Designing a small helical binder for CbiX

The binder covers a helix on the surface of the bacterial cobalamin biosynthesis protein CbiX, together with the loop and strand that follow it. The helix is polar at one end and rich in alanine and proline further along. The binder, 80 residues in three helices, faces it with helices 1 and 3.

Target sequence: MVWLSRAFLDNEIRQESSMQAILLAAHGSRRAASNDEVRALTTHIAELLGESVPLVDAAFLELAKPSIAEGLESLIQRGATEIQIFPYFLAAGRHVVQDIPAEMAPIIAKYPQVTLRVATHLGANAALPQLIASALQSAP

Starting binder: SRSRLRRQLRSVFEILIEALLDDATYNAEIFQQAREIRREGERVFDDPDLSDEELIEEFMSLYRQIRELRRELREQLRSQ

Structure prediction before any mutation:
């Protein structure tokens, strides 16, 4: 009876505790500076989200490391239990529709306990029109 | 929780197989093979008796078949 209460409490705390992460998924570029801009964006996003989302990383479909599968693996190895994949694309082309799910498939199979979700891509985000309008109102 | 894995795997499978069917529209042999994979996927994901481990094994088999047909389609397009 008593031995169950300690193990039960540890199990409940672990079950209620989750570590959320974001993987910002970009196309990738031969131009290293472009990929570094994406990585710098993840640093700023992590600062804005703070402790609620302690891990925010970049990953790339092509031409840069890590790949999306590698980025997911890295987040999981660092303790992520829930990962939002955010497609950093202005349009939902082949990359958003096909390539991201194809990279996710073996990760879901290997880590069935981890929840993976794909967020709405940047170009379809409801906040984007206001962002652009605000930028135009402050234009030089 | 136990139904979440099935939903995730089914969703990924349906996305991948429908995209393959769309891309293979003008390749009758690959299109027919993709249709057979879709039918097998329906049998797998509609079977309530598969354990999570069996479901993962069946899914990975379907996934590898999709990847192989995708590779074949890519090679045929390059040879044109």
């Amino acid at each position: 009876m008593v031995w169950l209460s300690r193990a039960f409490l540890d199990n409940e705390i672990r079950q209620e505790s989750s570590m959320q992460a974001i993987l910002l998924a970009a196309h990738g570029s031969r131009r290293a500076a472009s990929n570094d801009e994406v990585r710098a964006l993840t640093t700023h996003i992590a600062e804005l989200l703070g402790e609620s989302v302690p891990l925010v990383d970049a990953a790339f479909l092509e031409l840069a490391k890590p790949s999306i599968a590698e980025g997911l693996e890295s987040l999981i190895q660092r303790g992520a239990t829930e990962i939002q994949i955010f497609p950093y694309f202005l349009a939902a082309g082949r990359h958003v529709v096909q390539d991201i799910p194809a990279e996710m498939a073996p990760i879901i199979a290997k880590y069935p306990q981890v929840t993976l979700r794909v967020a709405t891509h940047l170009g379809a985000n409801a906040a984007l029109p206001q962002l652009i309008a605000s930028a135009l109102q402050s234009a030089p | 929780s136990r139904s979440r894995l099935r939903r995730q795997l089914r969703s990924v499978f349906e996305i991948l197989i429908e995209a393959l069917l769309d891309d293979a529209t003008y390749n009758a042999e690959i299109f027919q093979q993709a249709r057979e994979i879709r039918r097998e996927g329906e049998r797998v994901f509609d079977d309530p008796d598969l354990s999570d481990e069996e479901l993962i094994e069946e899914f990975m088999s379907l996934y590898r078949q999709i990847r192989e047909l995708r590779r074949e389609l890519r090679e045929q397009l390059r040879s044109q």

All structures here are modelled, and each effect on binding is computed from them, not measured. Every mutation is in the binder, and each mutant is compared with the template, the best design so far.

1. What does L16I do in helix 1? Prediction: binding is greatly reduced. Leu16 rests against target Pro101 and Ala102, and isoleucine still reaches both, so the contacts do not explain the loss. Isoleucine branches closer to the backbone, which may suit this helical site less well.

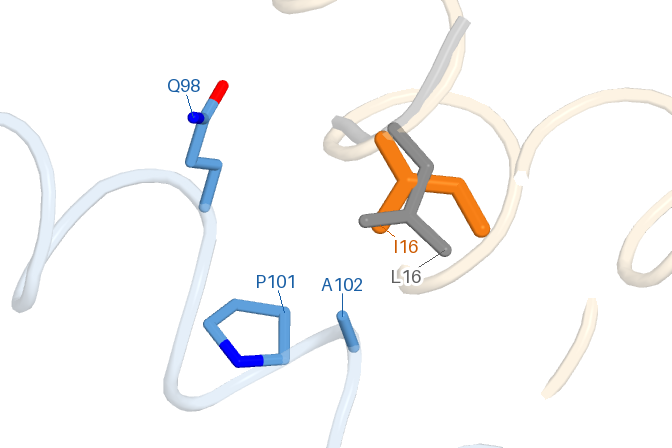
L16I beside target Gln98, Pro101 and Ala102, with the old side chain gray, the new one orange and target residues blue. Only one of the repeated predictions is pictured each time, with dashes for its possible hydrogen bonds; the text counts only contacts that most of the models share.

2. How does S79A, at the end of helix 3, compare? Prediction: binding is essentially unchanged. Neither serine nor alanine makes lasting contact with the target, and the template keeps Ser79.

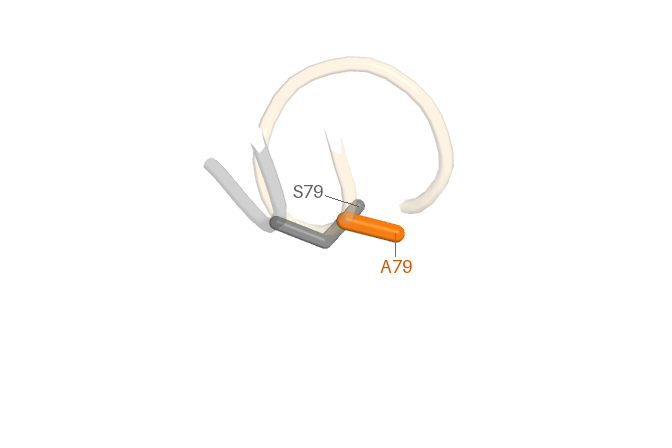
S79A, with no target residue close enough to draw.

3. What about I37V in helix 2? Prediction: the mutant scores about level with the template. Both side chains stay clear of the target, and the lost carbon seems not to matter.

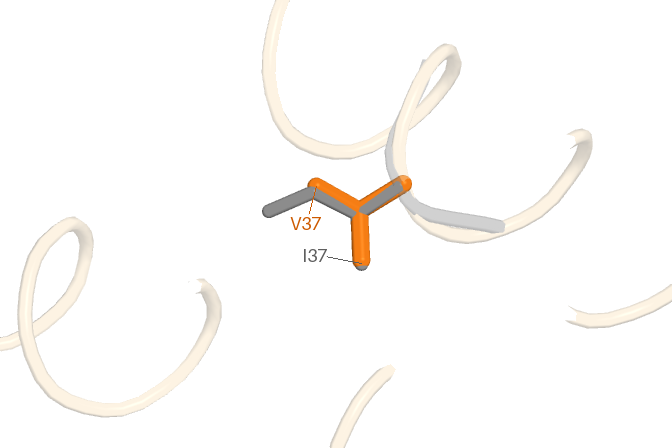
I37V, with no target residue nearby.

4. What follows from I56L, F59V and Y63G together in helix 3? Prediction: the mutant scores far below the template. Ile56 covers target Ala109 and Pro112, and Phe59 covers Ala105. Tyr63 lies over target Ala102, Ala105 and Pro106 and hydrogen-bonds to the Ala102 backbone. The mutant cannot be placed reliably on the target. Removing both rings probably strips much of this nonpolar face, though no single mutation can be blamed.

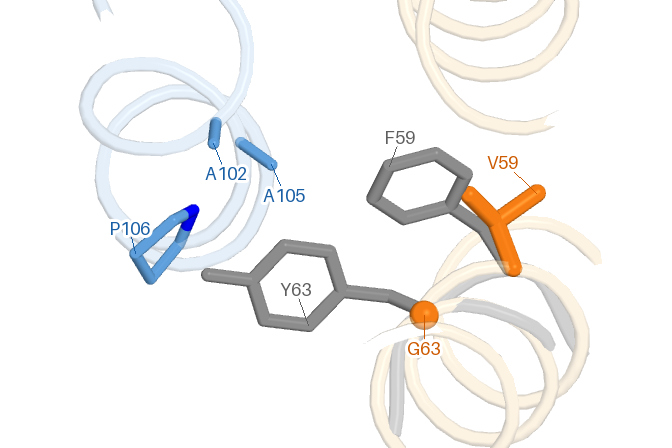
Y63G and F59V, laid onto the template's pose, with target Ala102, Ala105 and Pro106.

5. What is the effect of A19G in helix 1? Prediction: binding is improved. The Ala19 methyl presses on target Gln98, whereas glycine only grazes it, and the backbone of binder Ile15 gains a hydrogen bond to Gln98. Removing the methyl plausibly gives the glutamine room to reach the helix. This mutant becomes the template.

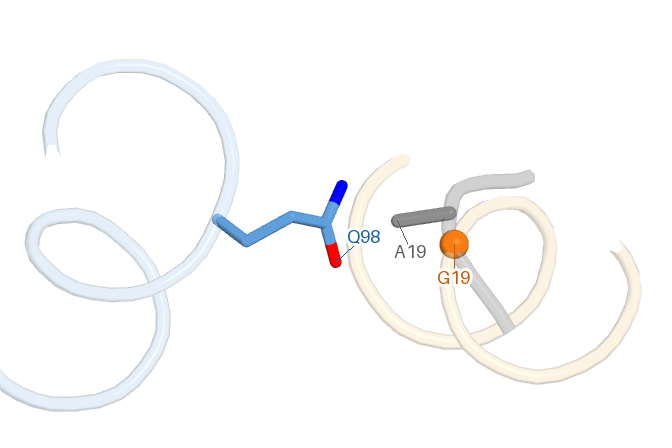
A19G next to target Gln98.

6. How does the combination D23N, Y63F and R67M fare? Prediction: it binds more tightly. In helix 1, position 23 trades a salt bridge with target Arg94 for a hydrogen bond. In helix 3, Phe63 gives up tyrosine's hydrogen bond to the target Ala102 backbone but packs against that residue, as well as Ala105 and Pro106. Met67 also settles on Ala102, which arginine only brushed. Binder Arg70 no longer sits near the like charge of target Arg94, and both it and Arg74 form salt bridges with target Asp99. Binder Val12 picks up target Pro101, while Gln8 lets go of target Ile108 and Leu116. Better nonpolar cover and charge pairing may both contribute, but the credit cannot be divided. All three mutations enter the template.

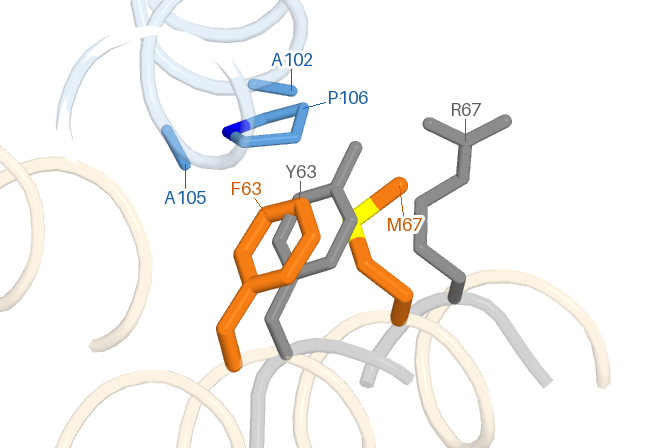
Y63F and R67M with target Ala102, Ala105 and Pro106.

7. What happens with F59I in helix 3? Prediction: it is expected to hurt badly. Phe59 lies on target Ala105, and with isoleucine the model finds no dependable binding position. A broad ring probably covers the small alanine in a way that a shorter, branched side chain cannot.

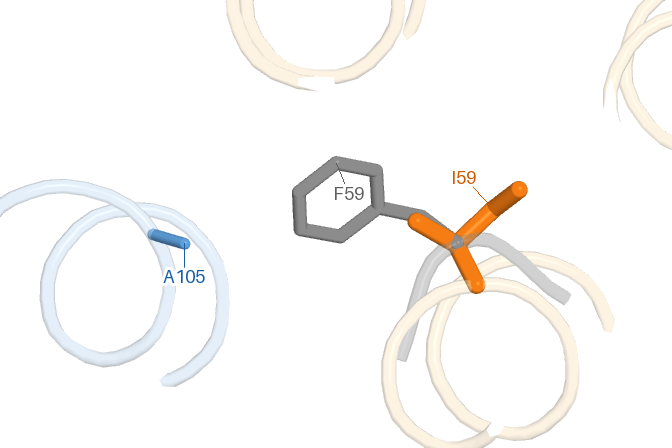
F59I beside target Ala105.

8. Does E54Q in helix 3 change anything? Prediction: binding stays about the same. Neither residue engages the target. The salt bridge from binder Arg74 to target Asp99 disappears, suggesting that it contributes little.

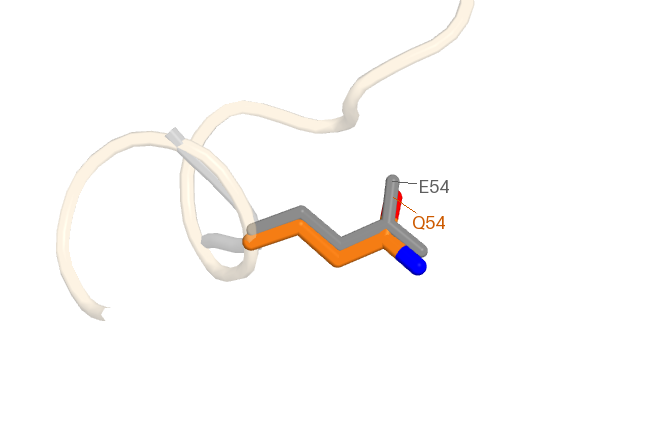
E54Q, with no target residue in drawing range.

9. What of D22E in helix 1, with Q32R and R38K in helix 2? Prediction: the mutant scores much like the template. None of these positions holds a contact with the target before or after.

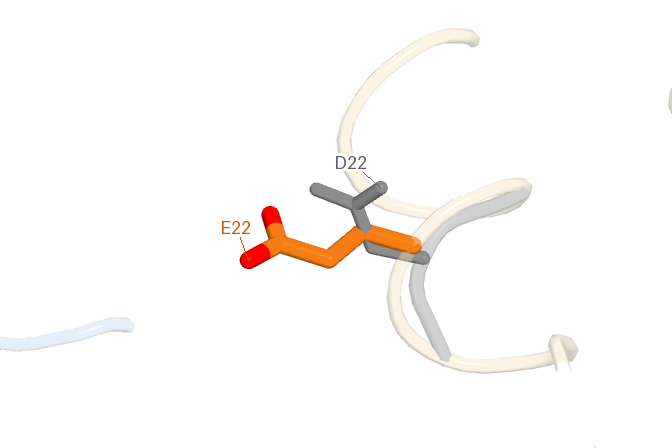
D22E, with no target residue near enough to show.

10. Where does E18N in helix 1 leave the design? Prediction: binding is practically unchanged. Neither side chain has a regular partner on the target, so removing the charge breaks no pairing.

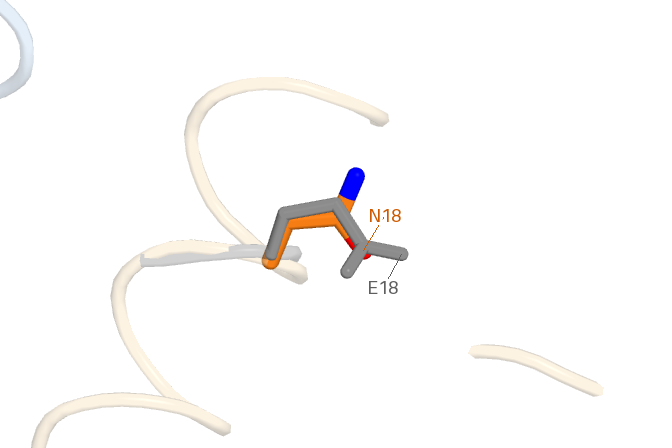
E18N, with no target residue close by.

11. How do D22E, T25R and Q76A perform together? Prediction: they neither help nor hurt noticeably. These sites, in helix 1, a loop and helix 3, stay off the interface. Binder Gln8 regains target Ile108, and the bridge from binder Arg74 to target Asp99 again drops out.

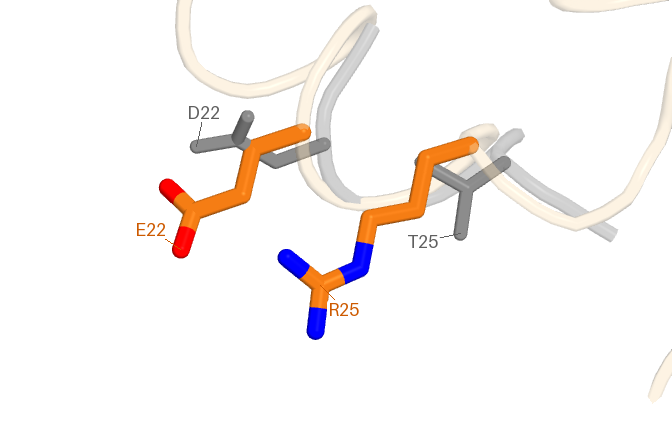
D22E and T25R, with no target residue in range.

12. What does D22E do alone? Prediction: the mutant scores about even with the template. This time the longer glutamate reaches target Arg94, lying against it and forming a salt bridge that aspartate lacks. The bridge is absent in mutants 9 and 11, so it may be fleeting. Asp22 stays.

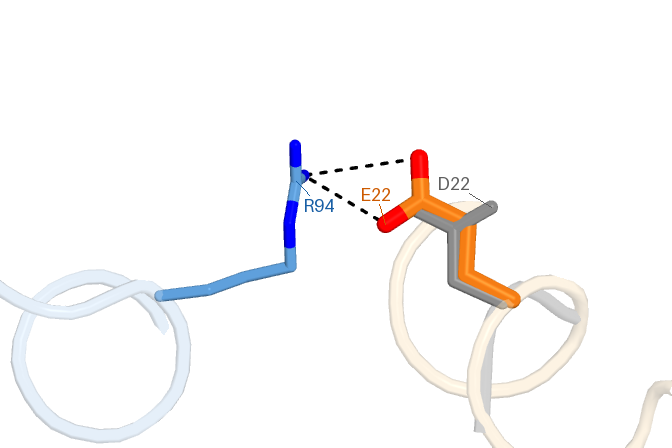
D22E with target Arg94.

13. What results from R4A, I15F and G19A in helix 1? Prediction: binding is far weaker. Arg4 hydrogen-bonds to the backbone of target Pro112 and Val114 and to Thr115, against which it also lies; alanine loses all of this. Phe15 keeps isoleucine's contact with target Pro101, and Ala19 puts the methyl back against Gln98. Binder Gln8 gains target Ile108 and Leu116, Leu16 gains Gln98, and Arg74 loses Asp99. The missing arginine is a likely cause, but the mutant also reverses the favorable A19G, and I15F is not tested alone.

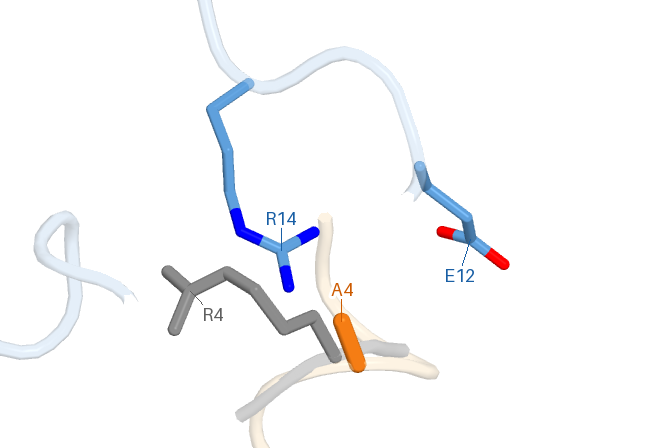
R4A, with the old binder laid onto the new pose and target Glu12 and Arg14 drawn.

14. How do R4L in helix 1 and I56F and R70K in helix 3 compare? Prediction: the mutant scores far below the template, and its placement is uncertain. Leucine cannot make Arg4's hydrogen bonds to the target loop. Phenylalanine may crowd target Ala109 and Pro112 where Ile56 fits, and lysine keeps Arg70's charge but has less reach toward target Asp99. Any of these could be responsible.

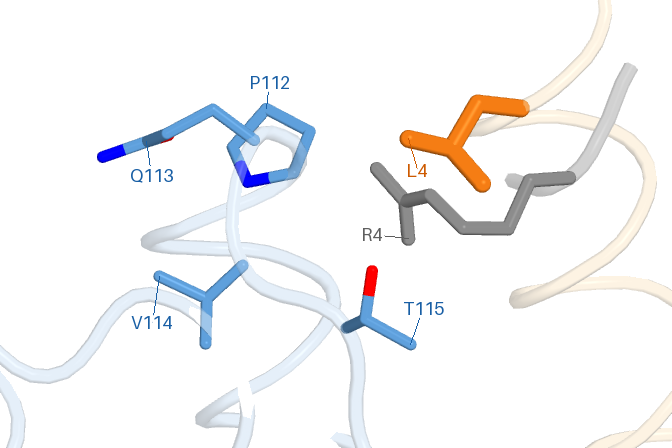
R4L beside target Pro112, Gln113, Val114 and Thr115.

15. What does R35Q in helix 2 bring? Prediction: no real change in binding. Neither arginine nor glutamine meets the target consistently here.

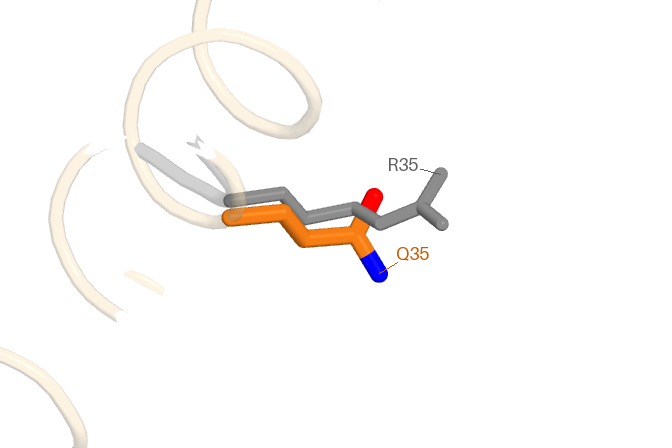
R35Q, with no target residue close enough to appear.

16. How does L16I fare on the current template? Prediction: binding is reduced, though less severely than in mutant 1. Isoleucine keeps target Pro101 but loses Ala102, while binder Gln8 gains target Ile108 and a hydrogen bond to the Leu116 backbone. The two results suggest that leucine's shape matters, beyond its being nonpolar.

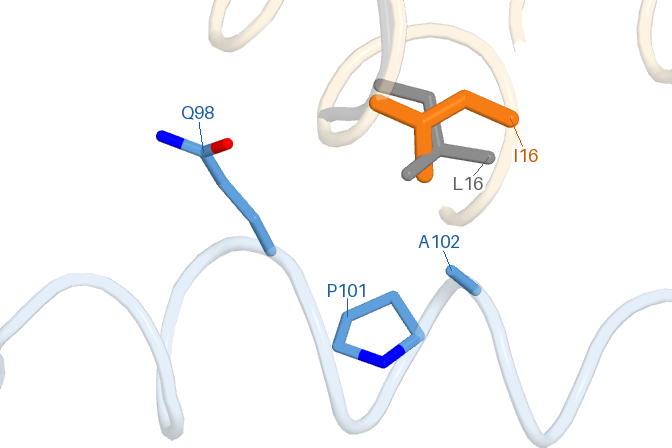
L16I with target Gln98, Pro101 and Ala102.

17. What comes of L5F and Q8Y in helix 1, with R74L in helix 3? Prediction: they are expected to hurt greatly, and no convincing complex emerges. In the template, Leu5 rests on target Pro112, Gln8 skims target Ile108 and Val114 to Leu116, and Arg74 pairs with target Asp99. That bridge has vanished before without cost, so crowding by the new rings is a plausible, unproven cause.

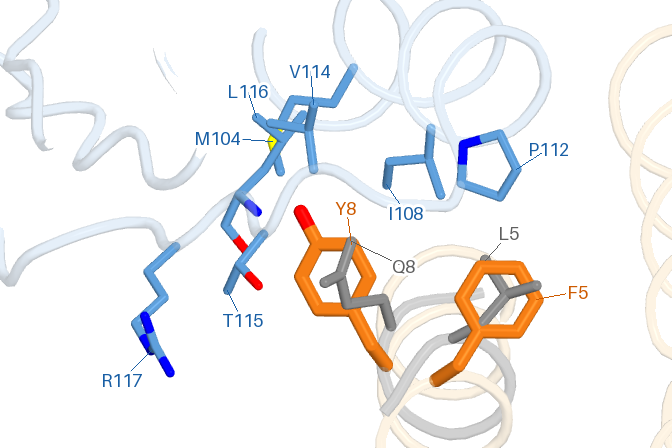
Q8Y and L5F, laid onto the template's pose, with target Met104, Ile108, Pro112 and Val114 to Arg117.

18. What is the effect of M60A in helix 3? Prediction: the mutant binds much more weakly. Met60 spans target Pro106 and Ala109, and alanine holds neither. These compact target residues apparently need a long side chain to reach across to them.

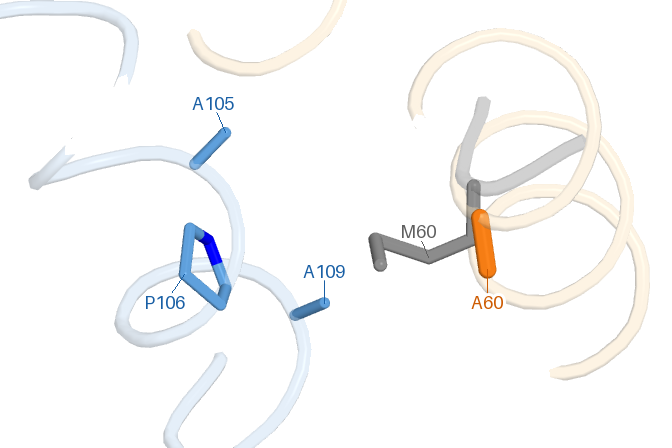
M60A opposite target Ala105, Pro106 and Ala109.

19. What happens with R4F in helix 1 and F59G and R70Y in helix 3? Prediction: binding is sharply reduced, with no trustworthy arrangement on the target. The mutations remove Arg4's hydrogen-bonding group from the target loop, Phe59's ring from target Ala105 and Arg70's charge from target Asp99. Given mutant 7, losing Phe59 could suffice, though the effects are not separated.

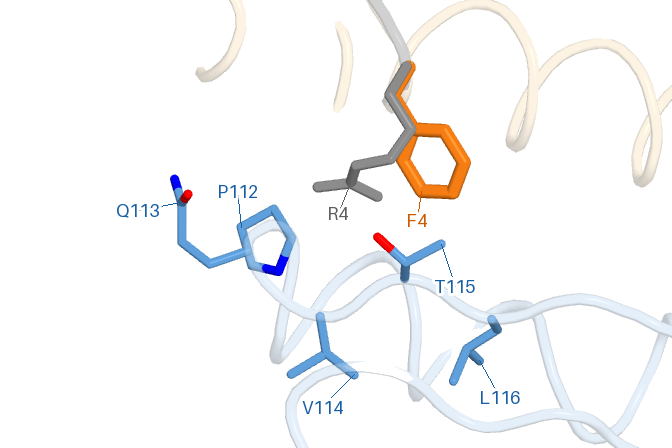
R4F, laid onto the template's pose, with target Pro112 to Leu116.

The best design is mutant 6, carrying A19G, D23N, Y63F and R67M. It scores far above the starting binder, and its interface is modelled with confidence.

Final binder: SRSRLRRQLRSVFEILIEGLLDNATYNAEIFQQAREIRREGERVFDDPDLSDEELIEEFMSLFRQIMELRRELREQLRSQ

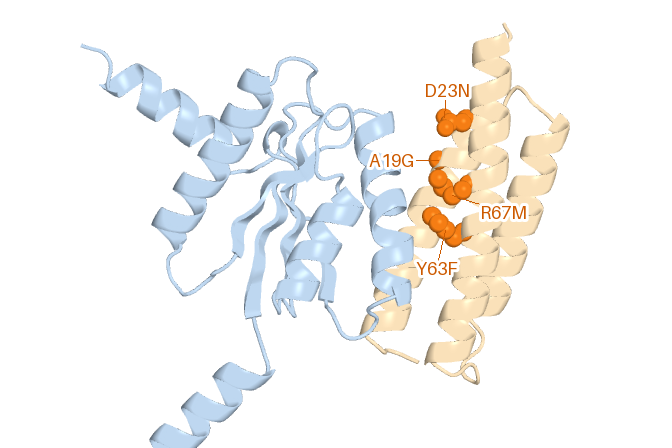
The final complex, with the target pale blue, the binder pale orange and side chains that differ from the start as orange spheres.

The predictions favor sizeable nonpolar side chains over the target's alanines and prolines. Single mutations support binder Leu16 on target Pro101 and Ala102, Phe59 on Ala105, and Met60 on Pro106 and Ala109. Binder Leu5, Leu9, Val12, Ile15, Ile56, Phe63 and Met67 complete that surface, though none is tested alone.

At the edges, they favor glycine at binder position 19, leaving room for target Gln98. The best design also offers Asn23 to target Arg94, Arg70 to Asp99, and Arg4 to the Pro112 to Thr115 stretch, each supported only by combined mutations. Salt bridges from binder positions 22 and 74 appear optional, and the tested changes away from the interface make little difference.

For predicted binding, avoid isoleucine at binder position 16 or 59 and alanine at 60, and be wary of replacing Arg4 or adding rings beside the target's loop.